# Designing a minibinder for a Paraburkholderia LprI-like protein

The target is a lysozyme inhibitor LprI-like N-terminal domain-containing protein from Paraburkholderia.

Target sequence: MMRHIKKSAASILMLLVPLLFHSTASGKTIYSVGFDYRKAVPSSVYFAGKSHKEVDHLCETGEHASTADIAACSQRDYEIIFAKLKSKIKSLEDGFKKDDAELKAEDNPIASPYFEKGQNAWIEFRDNQCYAETYSLGEASMRYMTFWDCMARITRERLDDLDSAKD

Starting binder sequence: MSEEEFERLMEEYEAALDAGDIEKAREILDAMKELLEEGGLNFGAERTYEAAKRTLDKIERHR

Modelled complex:
């Protein structure tokens, strides 16, 4: 048998095998692909057609909930906590900006740029930590539950830290 | 290996939740914990167990 015929036959077979496995879009490929949580649809869109009370019942009891529903419940928890954090950050930023006028008039360093940079750095920290926790499993069927639970947890910790002086 | 077993337990946990079989989900969660205690699983497995535990604890409180 000529060498070129053997190589050609093996190459054709190897190419056909990958093409046949393209139909393996059975869900395993979704767990091997990176994702951008900022592009996820909001949980309110996922639960469209349900009242707030219906979603509360589903998320609290898990009754008739799919695993996709449960992951969306974790996303909803994150969204609620992050909205509270954004409001707290806005309030603190406004306070720093108000004080900065007096600091600047006295030739002191101003505070608000550092608070803003710190909050941006915290967002990067949280996002990277939660991706690391999620991706370190490799191909994992529970990765969205893991990711959104991490996002909610770290965001709650930040809010509690910023609120601790008021308790 | 322990990584393959943990992946199997994750799939079974999700299937139990889909079926509404909360007692089975708890049994599987306990098996995940036992496997983690044997060692050799990574940080992501530990965090996934904790996420699953928080989910199930919440469901059990409200049933």
């Amino acid at each position: 048998m000529m060498r070129h015929i053997k190589k050609s036959a093996a190459s054709i077979l190897m190419l056909l095998v990958p093409l046949l496995f393209h139909s393996t879009a059975s869900g395993k490929t979704i767990y091997s692909v990176g994702f951008d949580y900022r592009k996820a649809v909001p949980s309110s869109v996922y639960f469209a057609g349900k009242s707030h009370k219906e979603v509360d019942h589903l998320c609290e009891t898990g009754e008739h909930a799919s695993t996709a529903d449960i992951a969306a419940c974790s996303q909803r928890d994150y969204e609620i906590i992050f909205a509270k954090l954004k409001s707290k950050i806005k309030s603190l930023e406004d306070g720093f900006k108000k004080d900065d006028a007096e600091l600047k008039a006295e030739d002191n360093p101003i505070a608000s740029p550092y608070f803003e940079k710190g909050q941006n750095a915290w967002i990067e920290f949280r996002d990277n930590q939660c991706y690391a926790e999620t991706y370190s499993l490799g191909e994992a069927s529970m990765r969205y539950m893991t990711f959104w639970d991490c996002m909610a947890r770290i965001t709650r910790e930040r809010l509690d830290d910023l609120d601790s002086a008021k308790d | 290996m322990s990584e393959e077993e943990f992946e199997r337990l994750m799939e079974e946990y999700e299937a139990a939740l889909d079926a509404g079989d909360i007692e089975k989900a708890r049994e599987i969660l306990d098996a995940m914990k036992e496997l983690l205690e044997e060692g050799g699983l990574n940080f992501g497995a530990e965090r996934t167990y904790e996420a699953a535990k928080r989910t199930l604890d919440k469901i059990e409180r409200h049933r």

Every structure and binding outcome here comes from computation, not experiment.

## The two ends of the binder

Does R54F/R63Y sacrifice binding strength? Yes, predicted strength falls far below that of the starting design, which remains the reference, the best design so far. In helix 3, R54 forms a salt bridge with the target's D149, while terminal R63 hydrogen-bonds to the backbone of target T61. The variant cannot be placed reliably on the target. Losing the salt bridge may matter, but the two replacements cannot be judged separately.

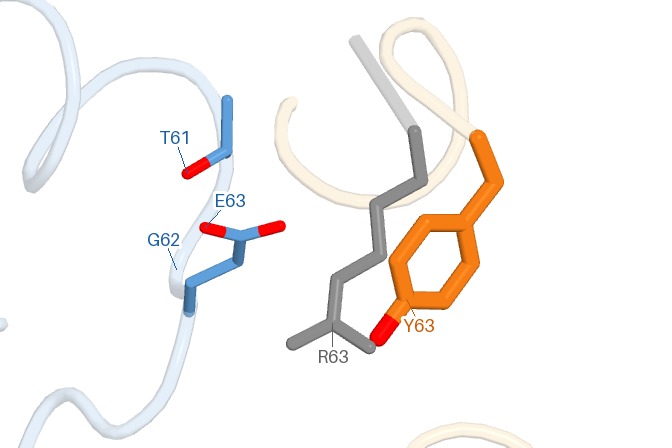
R63Y near target T61, G62 and E63, with the old side chain gray, the new one orange and target residues blue. Dashes in these pictures mark polar contacts in a single prediction; the text counts only contacts that most of the models share.

How does E7D/L17I affect affinity? Predicted affinity increases, and both helix 1 replacements enter the reference. Position 7 only grazes the target's E139 either way. Position 17 shifts from target I70 to T67, and the binder's D18 gains contact with target S66, though some contacts elsewhere disappear. Branched isoleucine may fit this surface better, but its effect is not isolated.

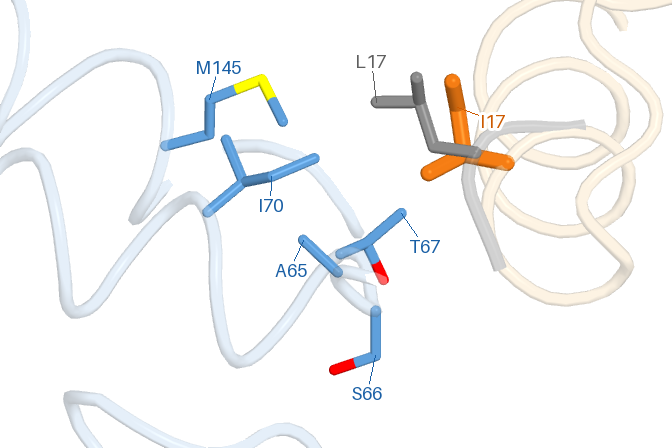
L17I beside target A65, S66, T67 and I70.

Does D7L outperform the reference? Yes, it is predicted to bind better and is carried forward. Aspartate hardly reaches the target's E139, whereas leucine rests against target A140. The binder's M10 and T48 also gain contact with target L137. Leucine probably extends a nonpolar patch while removing a negative charge near a glutamate.

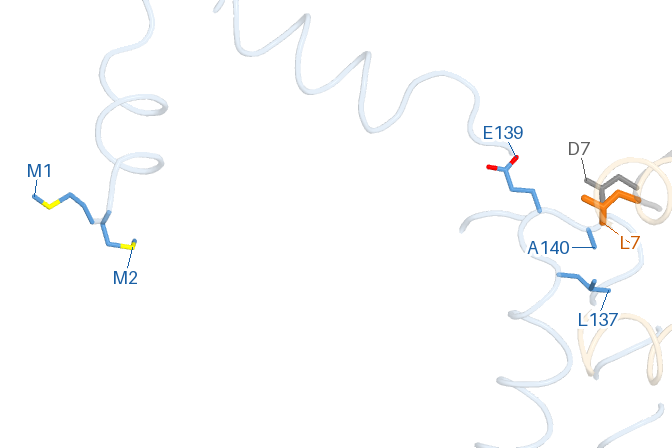
D7L with target L137, E139 and A140.

## Helix 3 and the amino terminus

Does H62K raise binding? No, it lowers predicted binding, so H62 stays. Near the end of helix 3, histidine lies against the target's T61. Lysine touches both E60 and T61 but forms no salt bridge, and the binder's K58 loses its contact with T61. The two lysines may compete for the same stretch of target.

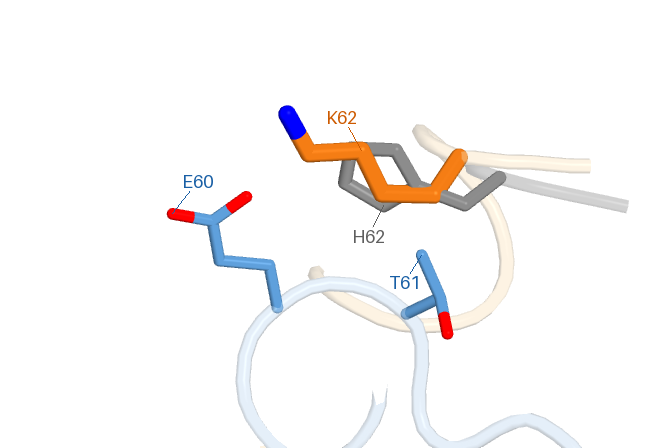
H62K next to target E60 and T61.

Is A45L/K58T worth making? Probably not, since binding is predicted to fall, and the pair is dropped. Leucine turns a glancing contact with the target's L137 into packing. Threonine keeps target T61 but loses lysine's contact with E60 and its hydrogen bond to the C59 backbone. The binder's L7 and M10 also lose nonpolar contacts. Either replacement could be responsible.

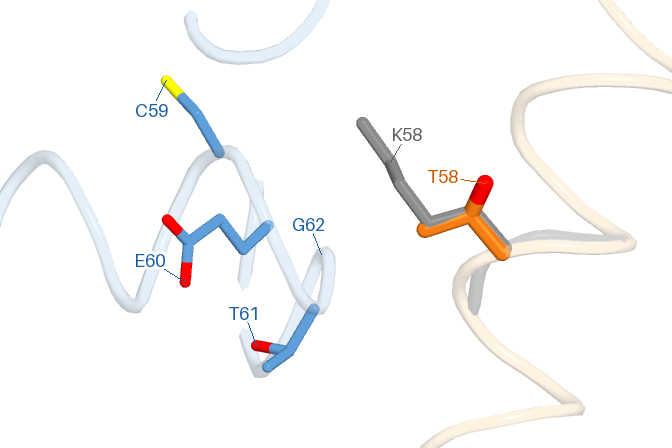
K58T alongside target C59, E60, T61 and G62.

Is R47D an improvement on the reference? No, it is a predicted step backward, and R47 is kept. This helix 3 position faces opposite charges on the target, E133 and R153. Arginine forms a salt bridge with E133 but sits near the like charge of R153. Aspartate bridges to R153 and sits near E133 instead, apparently trading one repulsion for another on poorer terms.

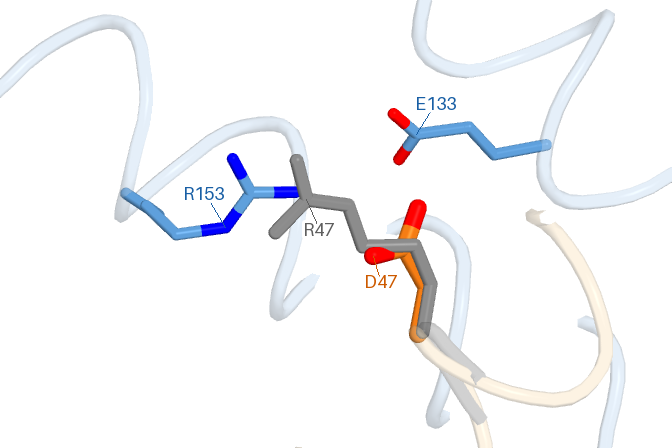
R47D with target E133 and R153.

Does E3D cost any binding strength? No, predicted strength is essentially preserved, and the reference is unchanged. Neither acid makes a lasting target contact at the start of helix 1, so shortening the side chain probably goes unnoticed at the interface.

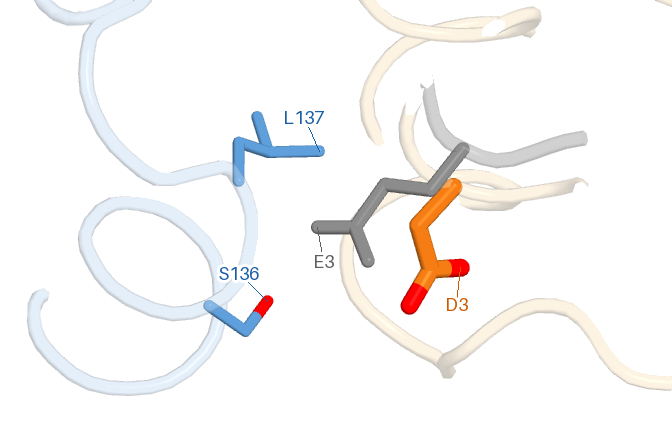
E3D shown with target S136 and L137.

What does G44L do to affinity? Predicted affinity decreases sharply, so glycine stays. Near the start of helix 3, G44 hydrogen-bonds through its backbone to the target's S136. With leucine, no dependable bound arrangement emerges. The chains probably approach too closely here to admit a bulky side chain.

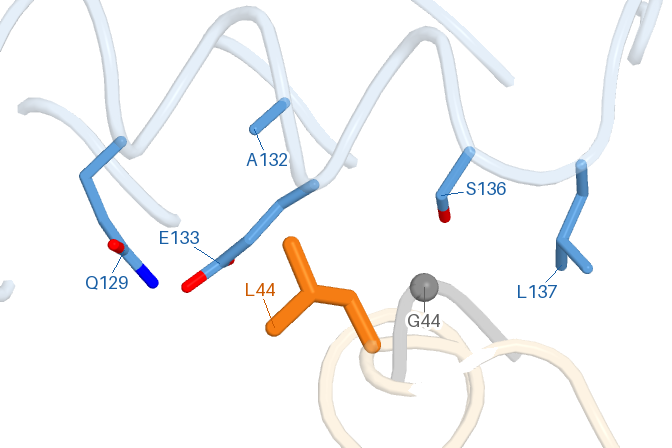
G44L near target E133, S136 and L137.

## Around the target's T67 and L137

Does E14D/A45E bind better than the reference? No, it underperforms in the prediction and is set aside. In helix 1, D14 keeps glutamate's hydrogen bond to the target's S141 and its contacts with T67 and M142, but no longer packs against S141. E45, like alanine, only brushes target L137. The binder's L7, D18 and N42 lose contacts while I59 and H62 gain some, suggesting a shifted fit that cannot be pinned on either replacement.

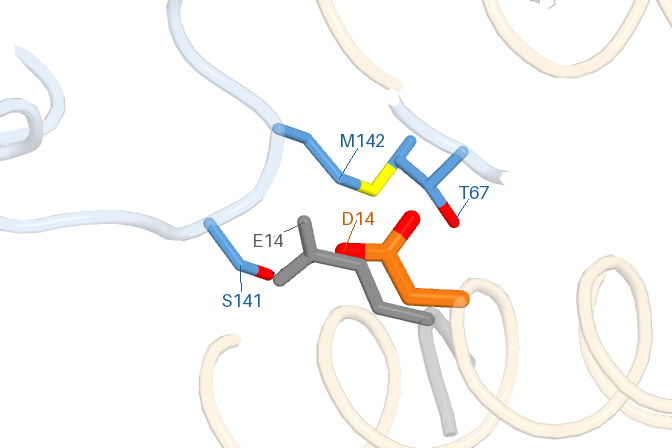
E14D among target T67, S141 and M142.

Does D18Y strengthen binding? No, predicted binding weakens, and D18 remains. This helix 1 aspartate hydrogen-bonds to both the backbone and side chain of the target's T67. Tyrosine contacts target H64 and S66 instead, with a backbone hydrogen bond to H64, and the binder's I17 also leaves T67. The new contacts, including a salt bridge from binder K58 to target D77, seem not to repay the loss of that anchor.

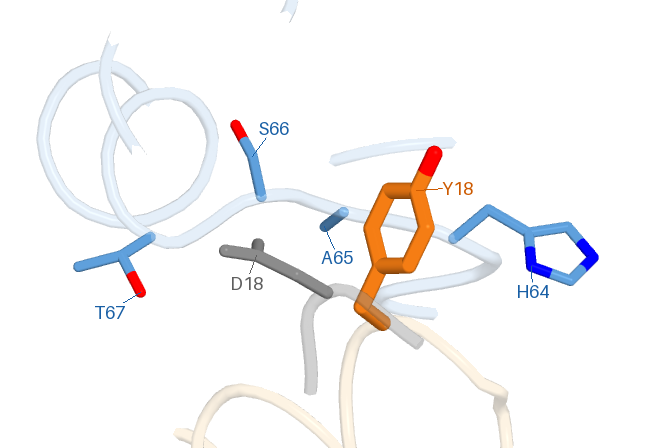
D18Y beside target H64, A65, S66 and T67.

Would A45H be worthwhile? Probably, yes: a gain in binding is predicted, and it joins the reference. Alanine scarcely reaches the target's L137, while histidine packs against it, although the binder's T48 gives up its own contact there. The ring may cover this leucine well. L45 also reached it in a variant that fared worse, but that variant carried K58T too.

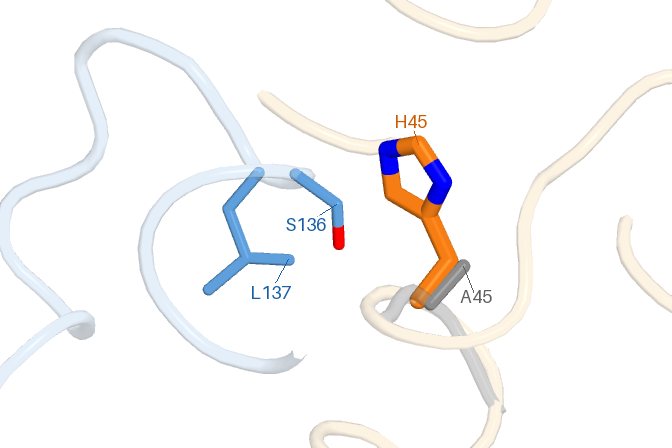
A45H near target S136 and L137.

## The core of the interface

Does R47H/T55Q improve on the reference? Yes, it is a predicted improvement, and both replacements are kept. H47 gives up arginine's salt bridge but hydrogen-bonds to and packs against both E133 and R153 on the target. Farther along helix 3, Q55 touches target I70 as threonine did. A largely neutral histidine plausibly avoids the repulsion that both arginine and aspartate meet, though glutamine may share the credit.

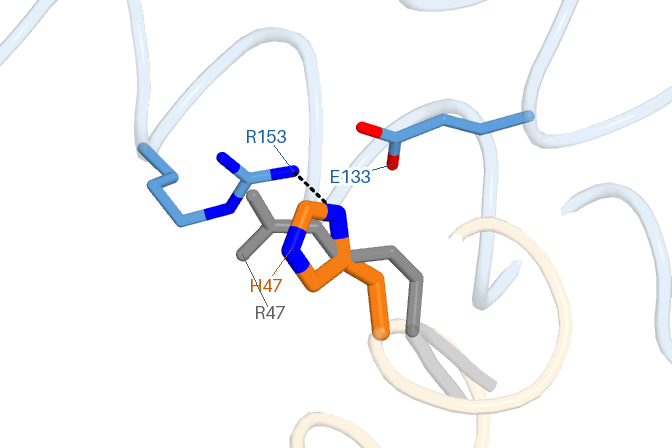
R47H with target E133 and R153.

Is binding strength sacrificed with M10Q? Yes, a great deal in the prediction, so M10 stays. From helix 1, methionine lies against the target's L137, A140 and M142. Glutamine adds hydrogen bonds to the backbone of target S141 and M142 but loses L137, and the binder's H47 loses R153. Burying a polar amide in this nonpolar patch likely costs more than the new bonds return.

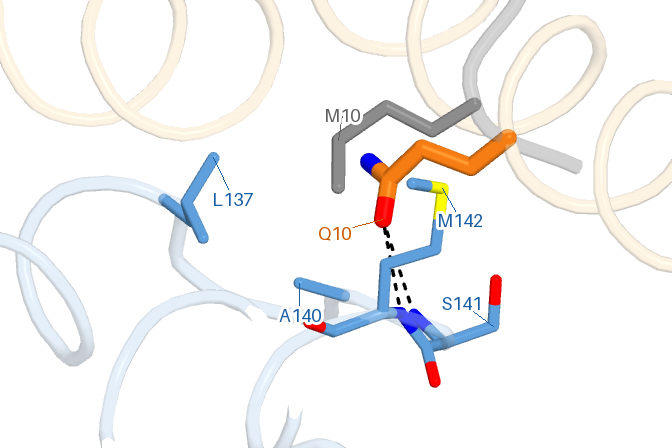
M10Q among target L137, A140, S141 and M142.

How does affinity respond to G44A? Predicted affinity decreases, and glycine is retained. In the current reference, G44 only skims the target's E133, S136 and L137. Alanine presses against E133, and the binder's N42 loses its hydrogen bond to S136. Even a methyl group appears to crowd this spot.

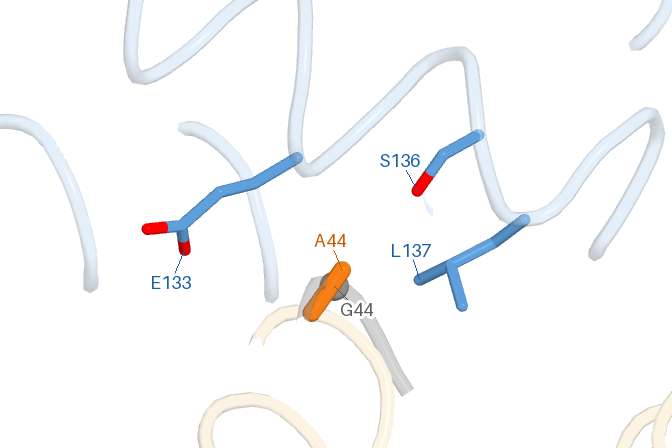
G44A beside target E133, S136 and L137.

Does T48V outdo the reference? No, it is predicted to perform far worse and is not adopted. In helix 3, T48 hydrogen-bonds to the target's T146. Valine has a similar shape and packs against target L137 and M142, but cannot make that bond, and the binder's M10 loses L137 and A140. The hydroxyl probably satisfies a sheltered polar partner and helps align the helices.

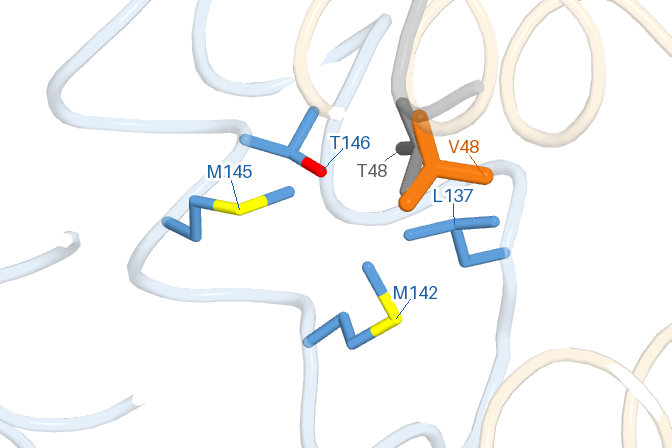
T48V with target L137, M142, M145 and T146.

## The periphery and the start of helix 3

Does E5Q/H62N increase binding? No, predicted binding is about flat, and neither replacement is carried forward. Position 5 has no persistent target contact with either residue, and N62 rests on the target's T61 just as histidine does. Position 62 seems to accept a compact polar residue more readily than a long, charged lysine.

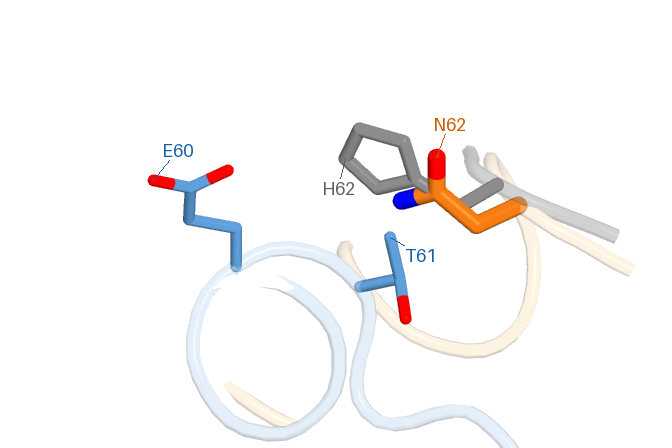
H62N next to target E60 and T61.

Is G44P worth a try? Probably not, as binding is predicted to fall steeply, and the reference stands. Proline packs against the target's E133 and L137, which glycine only skirts. Over in helix 1, L7 moves from target A140 to L137, M10 loses L137 and E14 loses M142. As with leucine and alanine, added bulk likely disturbs the close fit, and proline also constrains the backbone.

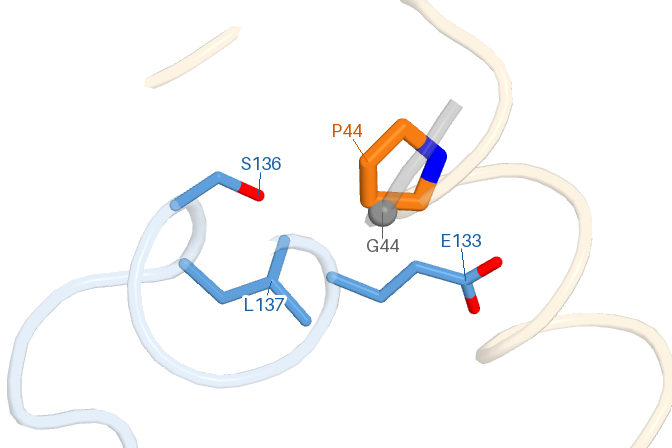
G44P near target E133, S136 and L137.

## What the target wants from a binder

The best design overall is the reference reached with R47H/T55Q. It differs from the start by E7L/L17I/A45H/R47H/T55Q and is predicted to bind far better, with a confidently modelled interface.

Final binder sequence: MSEEEFLRLMEEYEAAIDAGDIEKAREILDAMKELLEEGGLNFGHEHTYEAAKRQLDKIERHR

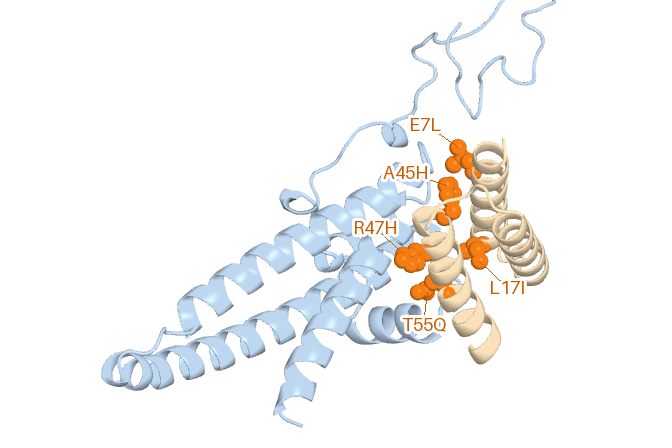
The whole final complex, with the target pale blue, the binder pale orange and side chains that differ from the start as orange spheres.

The predictions favor covering the target's L137, A140 and M142 with the binder's nonpolar L7 and M10, supported by Y13 and the ring of H45. They also favor well-placed hydrogen bonds, especially from binder D18 to target T67 and from binder T48 to target T146. Position 44 does best as glycine.

Opposite the target's E133 and R153, the preferred design has a histidine that bonds to both, though H47 is only tested together with Q55, and I17 only with D7. E14, R54 and K58 are sensible to keep for their bonds to target S141, D149 and C59, although none is replaced alone. Binder positions 3 and 5 appear tolerant of conservative changes.

The predictions argue against glutamine at 10, tyrosine at 18, added bulk at 44, aspartate at 47, removing the hydroxyl at 48 and lysine at 62. New contacts seem to help little when they displace the ones that hold the binder in position.